Designing a nanobody against a TetR-family regulator

The target is a TetR-family transcriptional regulator from Streptomycetaceae, possibly a single domain of the full protein. Its binding site is a helical surface that mixes hydrophobic patches with charged side chains.

Target sequence: MPRVPQEHTDARRRQILDAARRCFAANGFHATSMQDLLGAMGISAGAFYRYFSGKDELITAIAEETIARSAEDLARYFAQEPLPPLPELLSGVPSAPIAPMLDDETQDVLLQIWSESMRSPRLRASIQVGFTRLLGLLTELMGRYRDRGELPPDADLAACARAVVGLIQGYVLQRSVFDLDDPAPFSDGLRTLLTPRPPA

Starting nanobody: EVQLQASGGGLVQPGGSLRLSCAASGITGKILATSWYRQAPGKQREVVATIIIGGYTQYQDSVEGRFTISRDMAKNTVYLQMNSLKPEDTAVYFCNAFILDPGLTDYWGQGTQVTVSS

Backbone model:
Amino acid sequence: MPRVPQEHTDARRRQILDAARRCFAANGFHATSMQDLLGAMGISAGAFYRYFSGKDELITAIAEETIARSAEDLARYFAQEPLPPLPELLSGVPSAPIAPMLDDETQDVLLQIWSESMRSPRLRASIQVGFTRLLGLLTELMGRYRDRGELPPDADLAACARAVVGLIQGYVLQRSVFDLDDPAPFSDGLRTLLTPRPPA
Amino acid sequence: EVQLQASGGGLVQPGGSLRLSCAASGITGKILATSWYRQAPGKQREVVATIIIGGYTQYQDSVEGRFTISRDMAKNTVYLQMNSLKPEDTAVYFCNAFILDPGLTDYWGQGTQVTVSS
Repeated sequence: MPRVPQEHTDARRRQILDAARRCFAANGFHATSMQDLLGAMGISAGAFYRYFSGKDELITAIAEETIARSAEDLARYFAQEPLPPLPELLSGVPSAPIAPMLDDETQDVLLQIWSESMRSPRLRASIQVGFTRLLGLLTELMGRYRDRGELPPDADLAACARAVVGLIQGYVLQRSVFDLDDPAPFSDGLRTLLTPRPPA
Repeated sequence: EVQLQASGGGLVQPGGSLRLSCAASGITGKILATSWYRQAPGKQREVVATIIIGGYTQYQDSVEGRFTISRDMAKNTVYLQMNSLKPEDTAVYFCNAFILDPGLTDYWGQGTQVTVSS
């Protein structure tokens, strides 16, 4: 059979990843069989094995891609100009048009990735790289807010950034595990907590 | 042009120490994070240690307690102090800088070989 050109090979690999992500989002990493995957993709086992050695490699590839895309989308949101007041920035995260973080498929997969990292050193390292990169960006951003008077002059910027990541992670958990998928109550609560009270 | 120069590799006996340096030049943006990666023959490149702009550090489990990442902000240089070296630490070590420079970009240095052998 003729070999597929390099750019078509990348496109085929993309198609396999997309189909597998849908299957894993619907059924979970462990409940999805290779037969389920091959059926959903509409390809032979031989065609699949040209790109991946099996289910475990596929899970790892999807996880690494999901982490990278989510980090890029969050970075894009946090790099917005003009920089809004800090309460508006943070309360806007649940409603932001950051497609991978807000779609149900990605959030279901993210939760499974967190669980899988307990047994996969490679996956844990991927999560840690994404976390530290986001933390670096948010630490720089918190410095901008401090410099314009929205945080105390002596604020621990890395600690503030870490709390922000915790808020994002908490929203994903609530949406995925507790079916609290309306962003408005979470955003309203954040806005209330972060807005200074008027004088008595 | 951003350039990262990794140095300080060498041959050392088990239990020995080495100090790697990653010197950055041509920086026009903010270095948000600097990481050391390593790649052993036949293995994929893996992150070893990271330090971010605010000073937070993260280590791979297998090196925590033995390796220390630090930086000299005046010299734009990041160090990896490697103590209690083991044969499994043998690899080419690469530095990476994650830089905000209109966009977010990774820059990679050339590798430096670390060999731990009797």

All structures and binding effects here are computational predictions, with no experimental measurements behind them. Residues are numbered sequentially along each chain, rather than by an antibody scheme. Each trial alters the working design, the best nanobody so far, and is compared with it.

1. What happens when Phe98Thr and Leu104Met are made together in CDR3?

Prediction: The pair is computed to be strongly unfavorable. Originally, Phe98 lies against target Arg133, and Leu104 against target Ala75 and Leu137. The variant has no reliable pose, and the cost of losing the ring cannot be separated from that of the more flexible methionine.

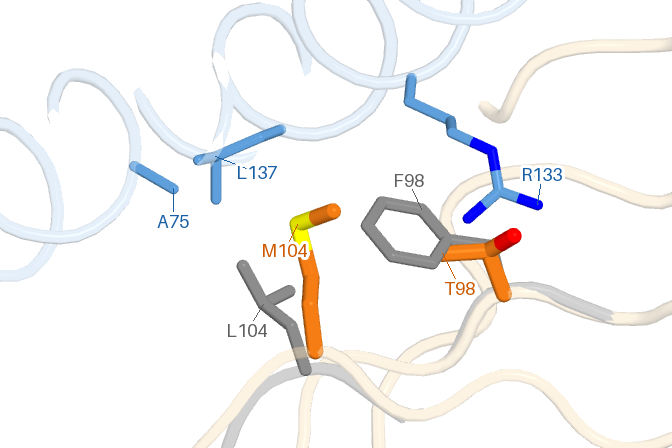
Phe98Thr and Leu104Met overlaid on the earlier pose near target Ala75, Arg133 and Leu137, with old side chains gray, new ones orange and target residues blue. In every panel, a dashed line is a polar contact in that particular model; the description keeps to bonds found in a majority of the models.

2. How does Ile52Leu in CDR2 fare?

Prediction: The predicted effect is strongly negative. Ile52 rests on target Thr132, Leu135 and Gly136, whereas the leucine variant cannot be placed confidently. The two residues are isomers, so moving the branch away from the backbone probably spoils a close fit.

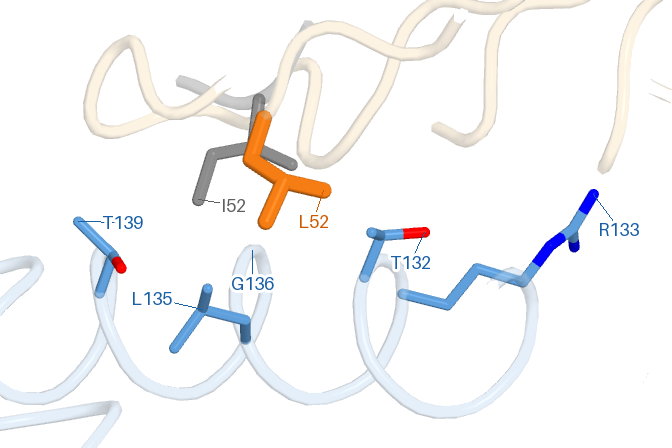
Ile52Leu overlaid on the earlier pose near target Thr132, Leu135 and Gly136.

3. What does Ile53Asn do, one position along?

Prediction: It is predicted to be highly deleterious. Ile53 covers target Gly136 and Thr139, and with asparagine no dependable complex emerges. Glycine leaves the helix surface exposed, and a polar amide may cover it less well than a hydrocarbon.

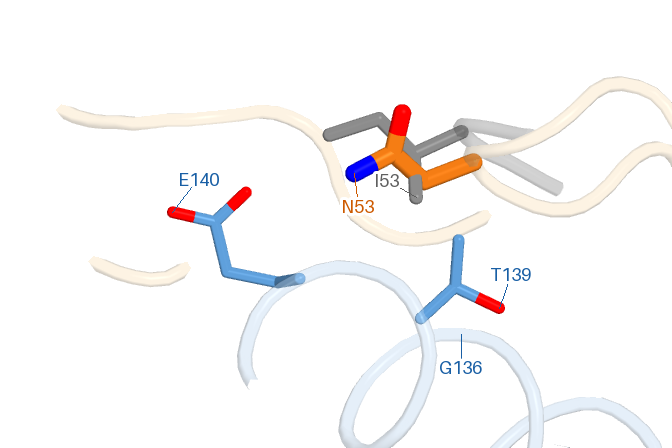
Ile53Asn overlaid on the earlier pose near target Gly136, Thr139 and Glu140.

4. What follows from Tyr56Ala in CDR2?

Prediction: The computed result is very unfavorable. The tyrosine spans target Phe131, Thr132 and Leu135, and the binding mode becomes uncertain without it. A methyl group presumably cannot cover this largely hydrophobic patch.

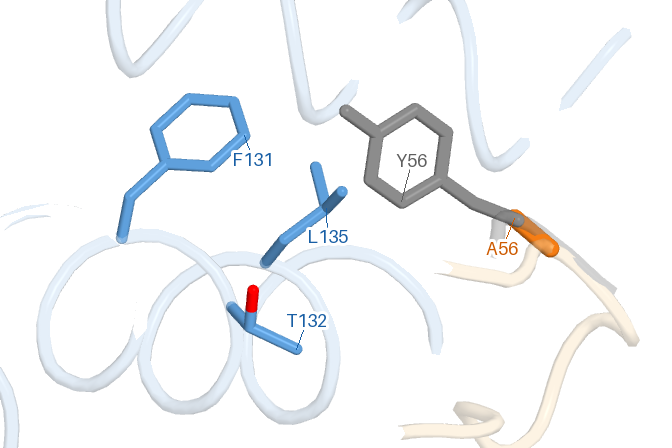
Tyr56Ala beside target Phe131, Thr132 and Leu135.

5. What is the effect of Gly54Leu in the same loop?

Prediction: A large negative effect is predicted. Gly54 only grazes target Thr139, yet leucine leaves the pose unresolved. So slight a contact explains little; the loop may need glycine's backbone freedom or lack room for a side chain.

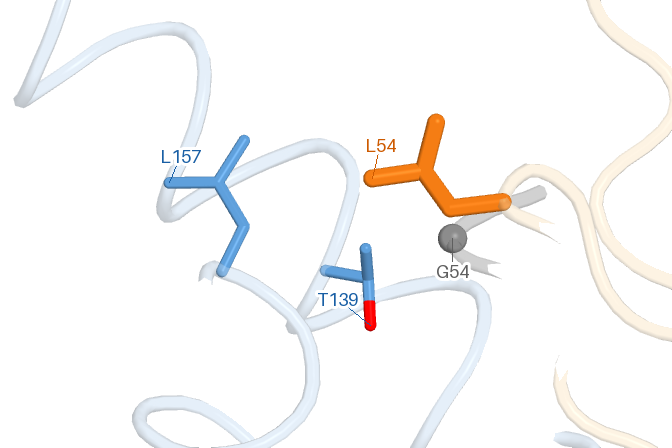
Gly54Leu beside target Thr139 and Leu157.

6. How does Phe98Asp in CDR3 turn out?

Prediction: It is computed to be strongly unfavorable. Aspartate could in principle pair with target Arg133, but no convincing complex forms in the model. The arginine seems better served by a broad aromatic face than by a short acid here.

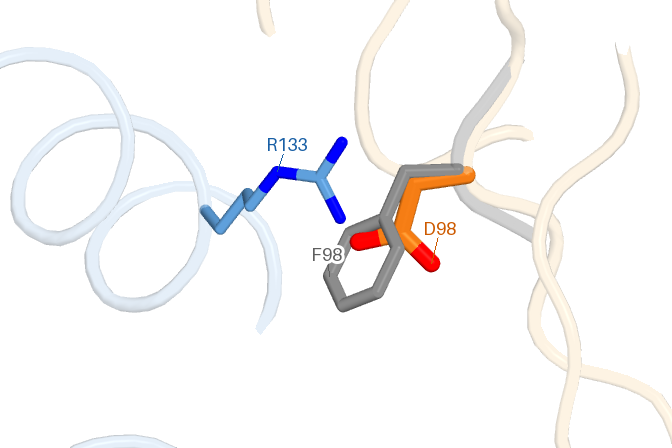
Phe98Asp overlaid on the earlier pose near target Arg133.

7. What about Lys30Arg in CDR1 combined with Leu104Ser in CDR3?

Prediction: Together they are predicted to be severely deleterious. Lys30 lies against target Glu140, and Leu104 against target Ala75 and Leu137; the variant gives no trustworthy pose. Serine gives up hydrophobic surface while arginine keeps the charge, but this trial cannot apportion the loss.

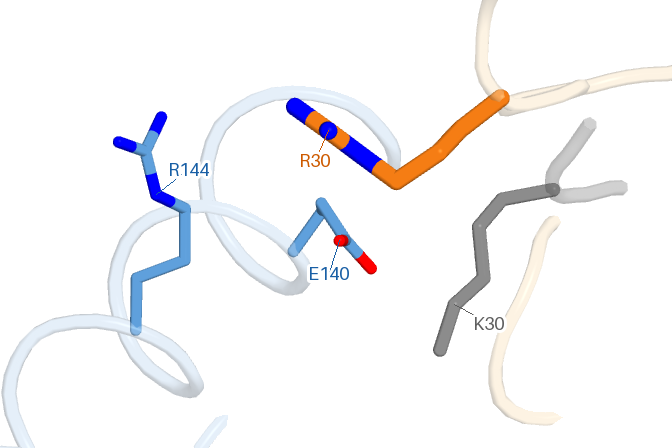
Lys30Arg beside target Glu140 and Arg144.

8. What comes of Leu32Val in CDR1?

Prediction: It is predicted to be beneficial, and Val32 enters the working design. Valine keeps leucine's contacts with target Gly136, Leu137 and Glu140. Nanobody Ala33, Thr50 and Ile53 gain contacts with target Arg133, Thr132 and Glu140, respectively, while Tyr56 loses target Phe131. The shorter side chain may let the nanobody settle differently in this background.

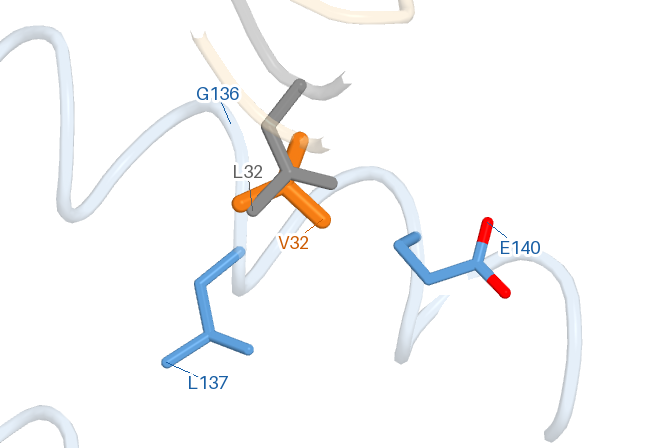
Leu32Val beside target Gly136, Leu137 and Glu140.

9. How does the design respond to Ile52Val in CDR2?

Prediction: The predicted effect is positive, so Val52 is carried forward. Valine keeps target Thr132 and Leu135 but releases Gly136, and nanobody Tyr56 regains target Phe131. Packing is also lost between nanobody Ala33, Gln44 and Ile53 and target Arg133, Arg122 and Glu140, respectively. Contacts alone do not explain the gain. Unlike leucine, valine retains isoleucine's branch next to the backbone, which may matter here.

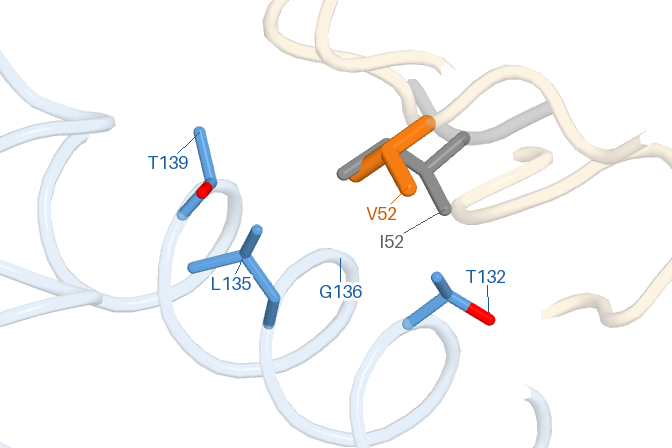
Ile52Val beside target Thr132, Leu135 and Gly136.

10. What does Lys30Arg do on its own?

Prediction: It is computed to be strongly unfavorable. Arginine keeps the contact with target Glu140 and adds a salt bridge to it. However, nanobody Val32 loses target Glu140, Val52 loses target Leu135, and Leu104 loses target Ala79. The bulkier charged group may form its bridge at the expense of packing elsewhere.

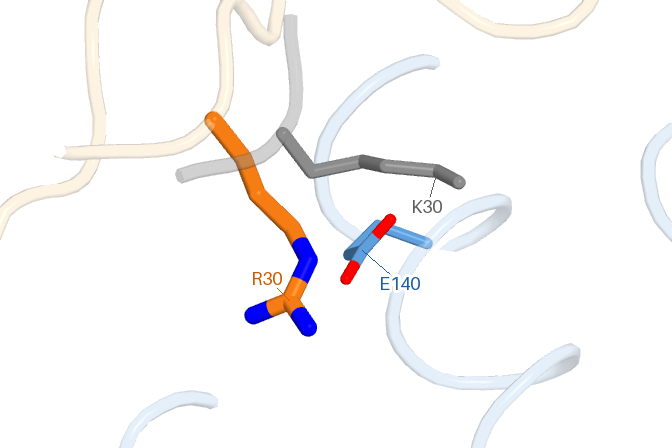
Lys30Arg beside target Glu140.

11. Where does Val32Tyr in CDR1 lead?

Prediction: The predicted effect is sharply negative. Valine sits against target Gly136, Leu137 and Glu140, while tyrosine yields no reliable arrangement. Its ring is probably too large for a position so close to the helix.

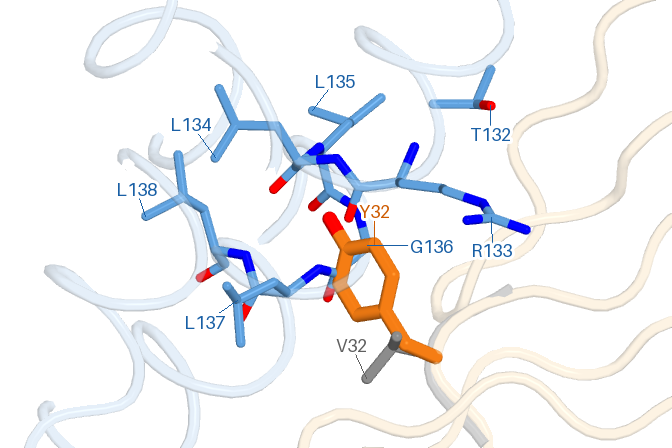
Val32Tyr overlaid on the earlier pose near the target stretch from Thr132 to Leu138.

12. What happens with Val32Leu and Ala33Val together in CDR1?

Prediction: The pair is computed to be favorable, and both join the working design. Restored Leu32 meets the same target residues as valine. Ala33 just brushes target Thr132, whereas Val33 also lightly reaches Arg133 and Gly136. Nanobody Gln58, Leu100 and Leu104 lose target Thr132, Leu137 and Ala79, respectively. Val33 may fill a small gap, but neither substitution is tested alone in this background, so the credit belongs to the pair.

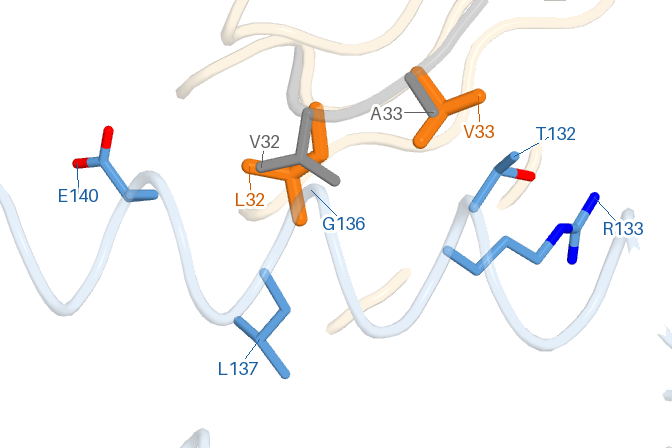
Val32Leu and Ala33Val beside target Thr132, Arg133, Gly136, Leu137 and Glu140.

13. What is the outcome of Asp106Gly in CDR3?

Prediction: It is predicted to be highly deleterious. Asp106 forms a salt bridge with target Arg133, and the glycine variant has no well-defined pose. Losing the charge pair is a likely cause, though a looser loop could contribute.

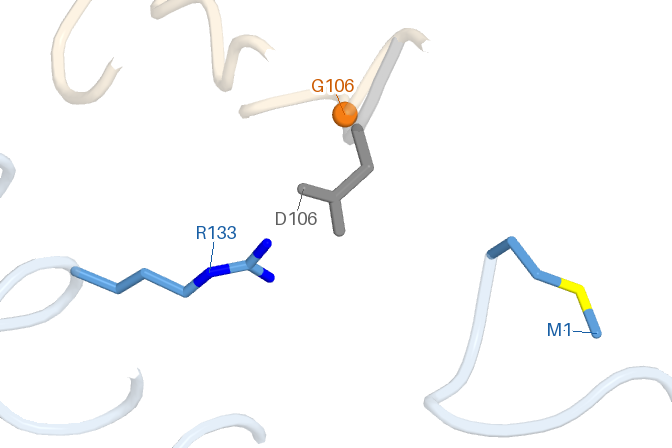
Asp106Gly overlaid on the earlier pose near target Met1 and Arg133.

14. How does Leu32Trp in CDR1 compare?

Prediction: The computed effect is strongly unfavorable. Leucine fits against target Gly136, Leu137 and Glu140, but the tryptophan variant cannot be positioned with confidence. As with tyrosine, crowding is a plausible reason.

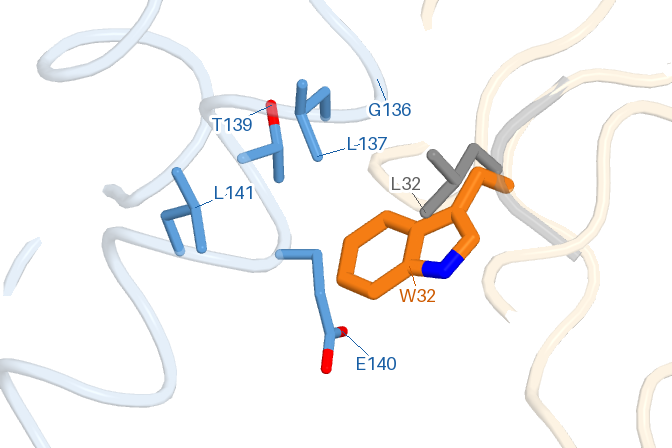
Leu32Trp overlaid on the earlier pose near target Gly136, Leu137 and Glu140.

15. What does Phe98Trp do in CDR3?

Prediction: It is predicted to be neutral, and the working design keeps Phe98. Either ring lies against target Arg133. An aromatic face appears sufficient, with no clear benefit from enlarging it.

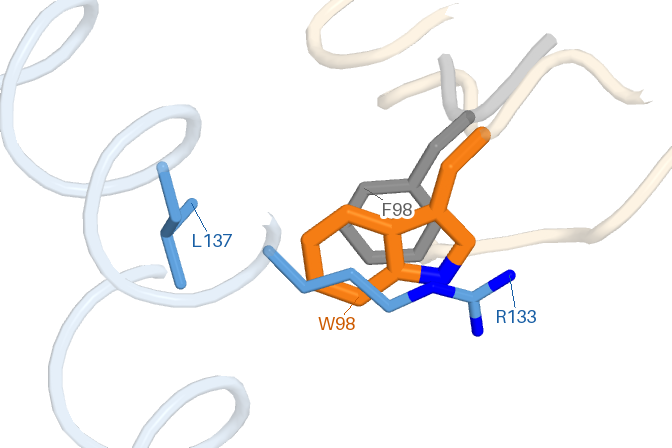
Phe98Trp beside target Arg133 and Leu137.

The best design overall comes from trial 12 and differs from the start by Ala33Val and Ile52Val. Its modelled interface is confident, and it is predicted to be far better than the starting nanobody.

Final nanobody: EVQLQASGGGLVQPGGSLRLSCAASGITGKILVTSWYRQAPGKQREVVATIVIGGYTQYQDSVEGRFTISRDMAKNTVYLQMNSLKPEDTAVYFCNAFILDPGLTDYWGQGTQVTVSS

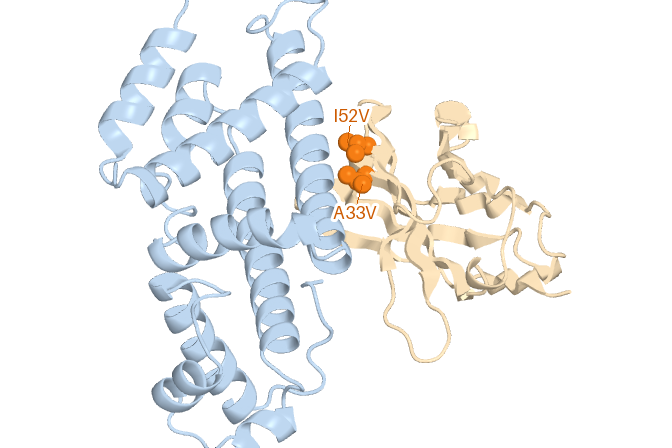
The final complex, with the target pale blue, the nanobody pale orange and side chains that differ from the start as orange spheres.

What this target wants from a binder

The predictions favor close hydrophobic packing along the target helix from Phe131 to Glu140. On the nanobody, that means leucine or valine at 32, valine at 52, isoleucine at 53 and tyrosine at 56, with glycine kept at 54. Val33 is favored in combination with Leu32.

Target Arg133 is best met by an aromatic ring at nanobody position 98 and aspartate at 106, and target Glu140 by lysine at 30. Nanobody Leu104 covers target Ala75 and Leu137, though it is never varied alone. Untested framework contacts include Gln44 with target Arg122, Val47 with target Val129, and Asp61 with target Arg124.

The predictions argue against large rings at 32, leucine at 52 or 54, asparagine at 53, aspartate at 98, and stripping back the side chains at 56 or 106. They also disfavor arginine at 30, where an added salt bridge comes with lost packing.